# An antibody against a RidA family protein

An arginine projects from a helix of this target, a RidA family protein from Streptosporangiaceae, into a cluster of acidic side chains on an antibody Fv. All structures and binding effects described here are computed predictions, not measurements.

Target: MPEGRISSGGPWEDRYGYARAVVAGPHVLVSGCTATVGGEVQHVGDAYRQTLTAFSIALDAVEKAGTTRADVVRTRMFVVNADDFDAVGKAHGEIFGDVRPACTSVQIAGLVDRRMLVEVEVEAYRAASGGGG

Starting antibody: VH: EVQLQESGAELMKPGASVKISCKATGYTFTSNTIEWIKQRPGHSLEWIGEINLKEGVAYYNEKVKGKVTFTADASSNTAYMQLSSLTSEDSAVYYCARRYGNYLYWGQGTTLTVSS VL: DIELTQSPATLSVTPGDSVSLSCRASQSVFRLLHWYQQKSHESPRLLIKYASTRLSGIPSRFSGSGSGTDFTLSINSVETEDFGVYFCQQDLVNPLTFGGGTKLDIK

Antibody residues are marked HC (heavy chain) or LC (light chain) and numbered sequentially along each chain. Unmarked residues belong to the target.

The arginine, R49, starts out in salt bridges with HC E35, HC E50 and LC D91. The antibody also meets a helical face including Y48, T53, S56 and I57, and a loop including V37, Q42 and H43. Each round modifies the best design so far.

## The helical face

Round 1. How does HC G101Y rate as a change to binding?

Prediction: Beneficial, most likely. The glycine in CDR-H3 only grazes Y48, whereas tyrosine packs against Y48 and K90 and hydrogen-bonds to D86. Its ring probably fills space that glycine leaves empty. The replacement is kept.

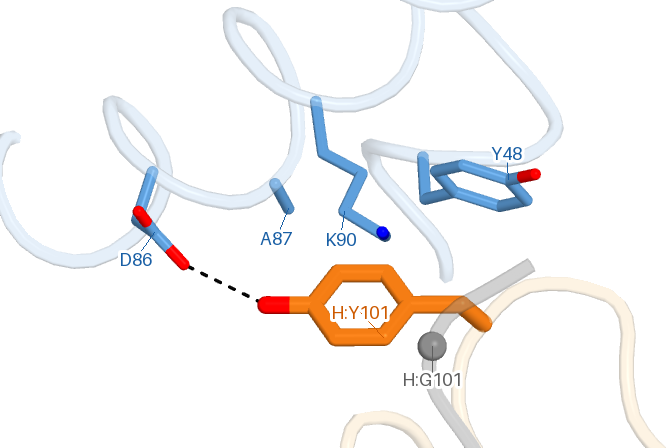
HC G101Y beside Y48, D86 and K90, with the old side chain gray, the new one orange and target residues blue. Here and below, any dashes link polar atoms that lie close in one sampled model; a bond that most other predictions lack is treated as absent in the text.

Round 2. Do LC F30H and LC Y50R loosen the hold on the target?

Prediction: Yes, the hold is reduced. In CDR-L1, histidine keeps phenylalanine's contacts with S56 and D60 but misses I57. In CDR-L2, arginine trades tyrosine's S56 hydrogen bond and I95 packing for L52 packing and a salt bridge with E94. The gains apparently fail to cover the losses, and both replacements are dropped.

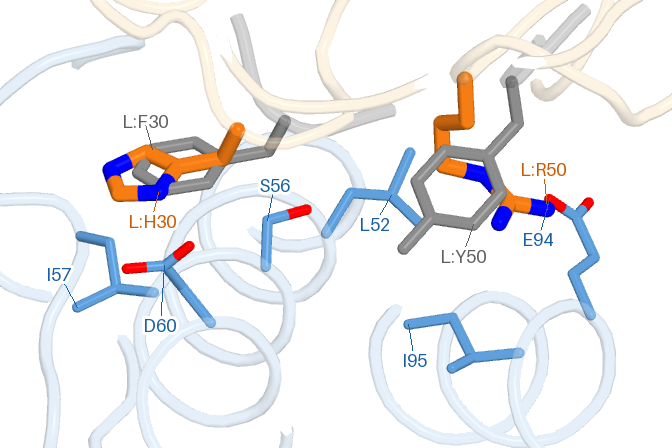
LC F30H and LC Y50R near L52, S56, I57 and E94.

Round 3. Is a variant with HC Y100D, HC Y101R, HC N102A and LC L32F a downgrade?

Prediction: Yes, a large one. HC 100 has no steady contact either way. HC R101 keeps Y48 but loses K90 and D86, HC A102 gives up a hydrogen bond to Y48, and LC F32 loses T53. The antibody shifts on the target, also breaking light-chain contacts with S56, I57 and E94. No single replacement can be blamed.

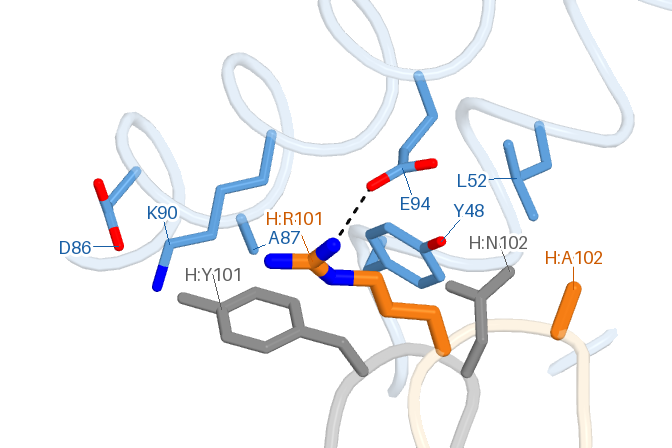
HC Y101R and HC N102A near Y48, D86 and K90.

## CDR-L3 and its surroundings

Round 4. In what direction, if any, do LC D91Y and LC L92I move binding?

Prediction: Downward. Tyrosine packs against L52 but cannot replace aspartate's salt bridge with R49. Isoleucine leaves V37 for T53, making backbone hydrogen bonds to H43 and T53. Elsewhere, HC R99 gains a salt bridge with D46, while LC Y50 loses its bond to S56. These mixed changes do not clearly explain the decline.

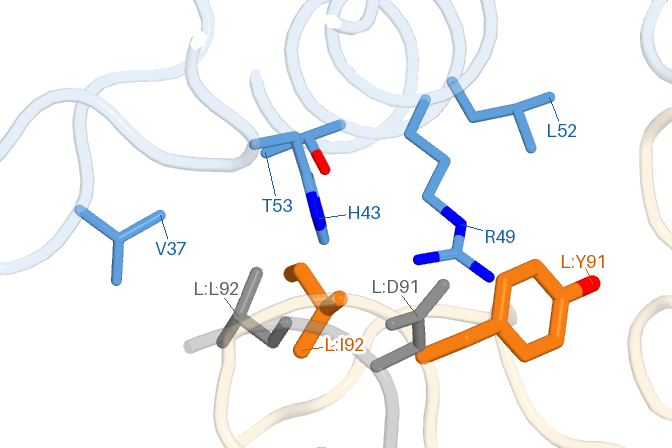
LC D91Y and LC L92I among V37, H43, R49 and T53.

Round 5. How do HC Y101I, LC F30M, LC L92E and LC N94D rate together?

Prediction: Very harmful, most likely. The model cannot place this antibody reliably, so its contacts are unknown. Removing two aromatic rings that pack against the target, and putting a charge where leucine meets nonpolar V37, could all contribute.

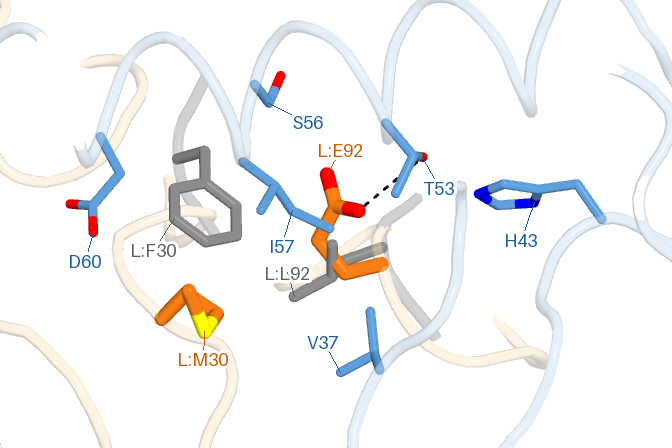
LC L92E and LC F30M, shown with V37, T53, S56 and I57.

Round 6. Do HC E55K, LC Y50K, LC L92F and LC N94Q weaken the hold?

Prediction: No, it becomes firmer. Where leucine meets only V37, LC F92 spans V37, T53 and I57, with backbone hydrogen bonds to H43 and T53. LC Q94 keeps the backbone bond to Q42, and its longer side chain reaches H43. LC K50 exchanges S56 and I95 for a salt bridge with E94, and HC K55, in CDR-H2, just brushes G45.

Broader packing and complementary charge plausibly outweigh the losses, which include the bridge from LC D91 to R49. All four replacements carry forward and share the credit.

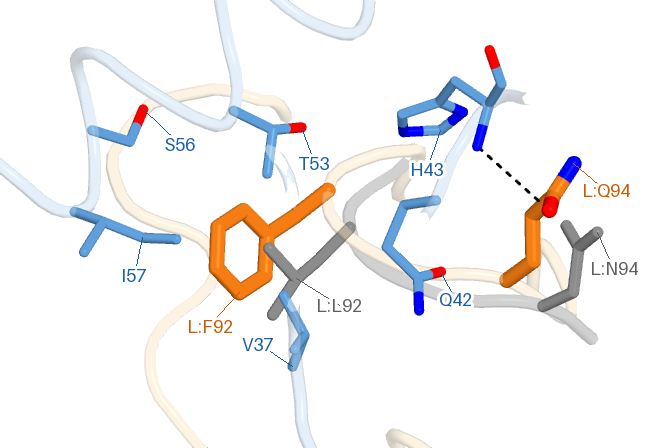
LC L92F and LC N94Q beside V37, Q42, H43, T53 and I57.

Round 7. Should LC V93Q count as a downgrade?

Prediction: No, essentially a lateral move. Glutamine packs against V37 and Q42 just as valine does, and its amide finds no hydrogen-bond partner on the target. Valine stays.

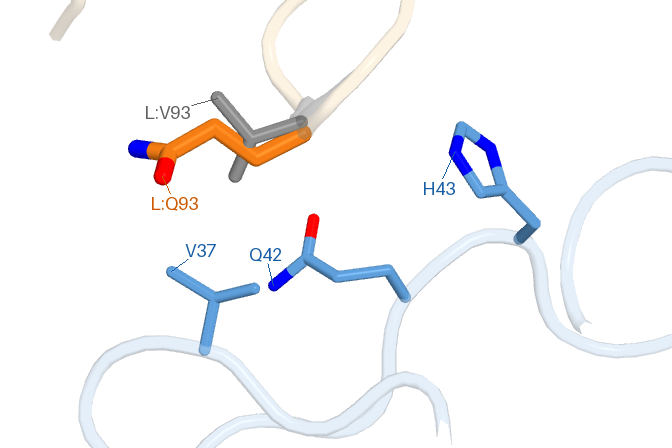
LC V93Q next to V37 and Q42.

## Around Y48 and R49

Round 8. Which way, if any, do HC N102S and HC Y103D shift binding?

Prediction: Upward. Serine hydrogen-bonds to Y48, where asparagine only packs in the best design so far, and HC K55 settles against G45. The small hydroxyl may fit well here. HC 103 has no steady contact before or after, though an indirect effect is possible. Both replacements are kept.

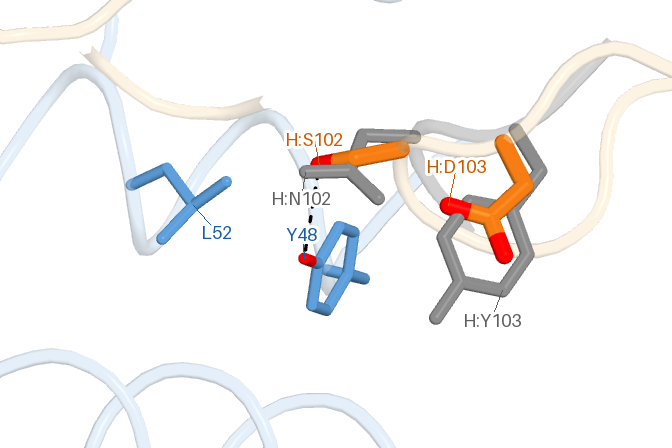
HC N102S and HC Y103D, shown with Y48 and L52.

Round 9. How would you rate HC E35G, HC Y101R, HC S102G and LC K50H?

Prediction: Harmful, most likely. The glycines remove a salt bridge from CDR-H1 to R49 and the hydrogen bond to Y48. HC R101 replaces ring packing with a backbone bond to K90, and LC H50 keeps L52 but loses E94. New salt bridges, from LC K49 to E94 and LC D91 to R49, apparently do not compensate.

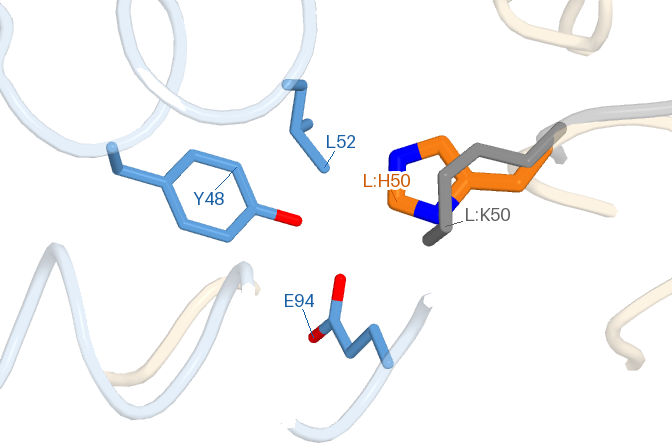
LC K50H near Y48, L52 and E94.

Round 10. Do HC E50Q and LC F92Y reduce the hold?

Prediction: Yes, it weakens. Neutral glutamine in CDR-H2 forfeits the salt bridge with R49 and only skims V44. Tyrosine keeps the backbone bonds but loses S56 and I57, perhaps because its hydroxyl fits poorly there. Either change could be responsible, and LC D91 regaining R49 does not rescue the pair.

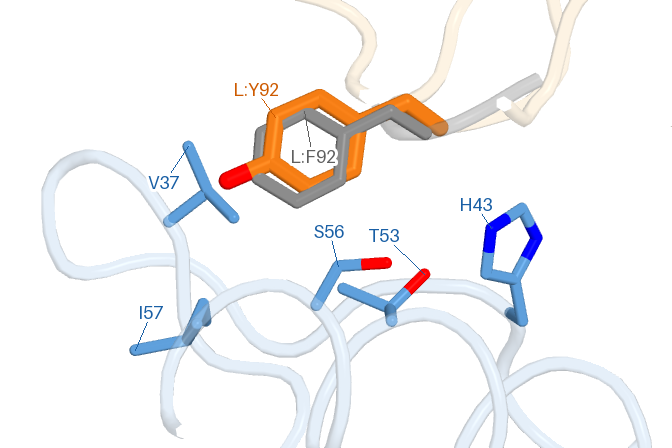
LC F92Y among V37, T53, S56 and I57.

## CDR-L1 and neighbouring loops

Round 11. Are LC F30L and LC L32F a step down from the best design so far?

Prediction: Yes, a downgrade. Locally, packing grows: LC L30 adds I57, and LC F32 adds T53 and S56. However, LC F92 loses its backbone bonds to H43 and T53, and LC K50 stops packing against E94. The new contacts may come at their neighbours' expense.

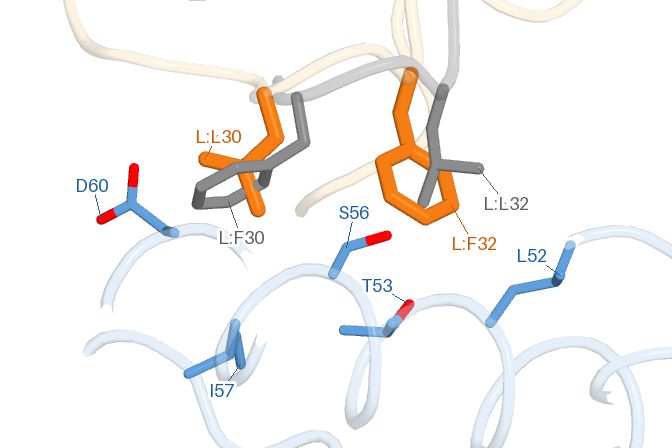
LC F30L and LC L32F facing T53, S56, I57 and D60.

Round 12. Where does LC F30L alone take binding?

Prediction: Downward. Leucine again reaches I57, and the same LC F92 bonds and LC K50 packing disappear, so this replacement is enough to cause those losses. Since LC F92 also rests on I57, the branched side chain may disturb its seating.

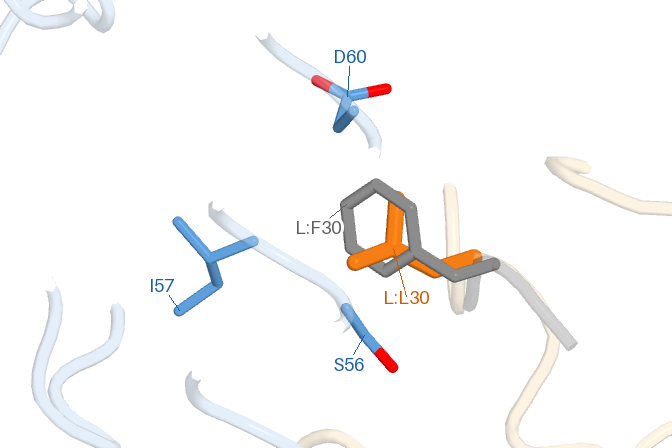
LC F30L beside S56, I57 and D60.

Round 13. How does LC L96E rate?

Prediction: Neutral, most likely. Leucine in CDR-L3 hardly reaches H43 and R49, while glutamate forms a salt bridge with R49. LC K50 loses its packing on E94. With two heavy-chain glutamates already on R49, another may only repay the cost of shedding its water. Leucine stays.

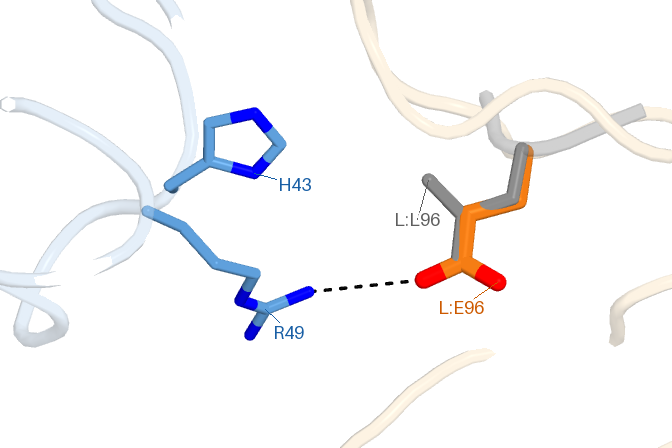
LC L96E near H43 and R49.

Round 14. Do HC V57E and LC L32F lessen the hold?

Prediction: Yes, the hold is reduced. Glutamate in CDR-H2 abandons valine's nonpolar contact with V44, although HC Y59 moves in. LC F32 adds S56, but LC F92 loses its bond to T53, and packing on G45 and E94 fades. Their individual effects cannot be separated.

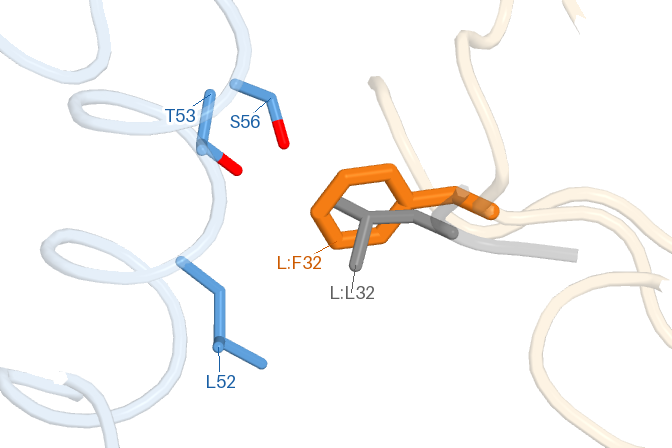
LC L32F facing L52, T53 and S56.

## The whole interface

The best design comes from round 8 and carries HC E55K, G101Y, N102S and Y103D with LC Y50K, L92F and N94Q. Its interface is modelled with confidence, and it is predicted to bind far better than the starting antibody.

Final antibody: VH: EVQLQESGAELMKPGASVKISCKATGYTFTSNTIEWIKQRPGHSLEWIGEINLKKGVAYYNEKVKGKVTFTADASSNTAYMQLSSLTSEDSAVYYCARRYYSDLYWGQGTTLTVSS VL: DIELTQSPATLSVTPGDSVSLSCRASQSVFRLLHWYQQKSHESPRLLIKKASTRLSGIPSRFSGSGSGTDFTLSINSVETEDFGVYFCQQDFVQPLTFGGGTKLDIK

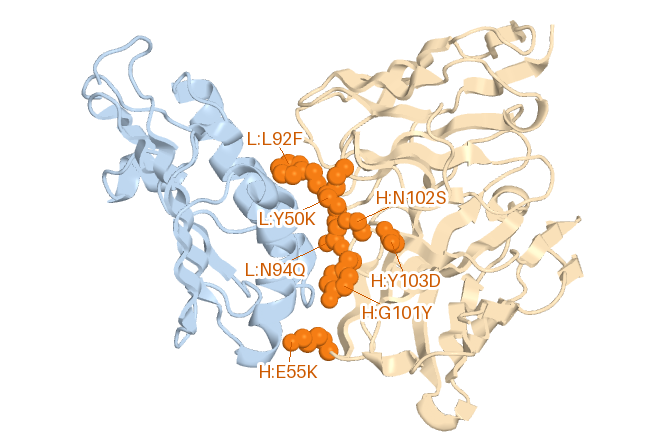
The final complex, with the target pale blue, the antibody pale orange and changed side chains as orange spheres.

The predictions favor tyrosine at HC 101 against Y48 and K90, and phenylalanine over leucine at LC 30, beside S56 and D60. Both preferences rest on single replacements.

From grouped replacements, they favor glutamates at HC 35 and 50 for R49, a small hydroxyl at HC 102 for Y48, and lysine at LC 50 for E94. Along the target's loop, they favor valine at HC 57 against V44, glutamine at LC 94 against H43, and phenylalanine at LC 92 spanning V37, T53 and I57.

A longer side chain at LC 93 or an extra acid at LC 96 brings no predicted gain. The predictions argue against stripping the aromatic contacts, removing R49's heavy-chain partners, or adding CDR-L1 packing that costs LC F92 its backbone hydrogen bonds.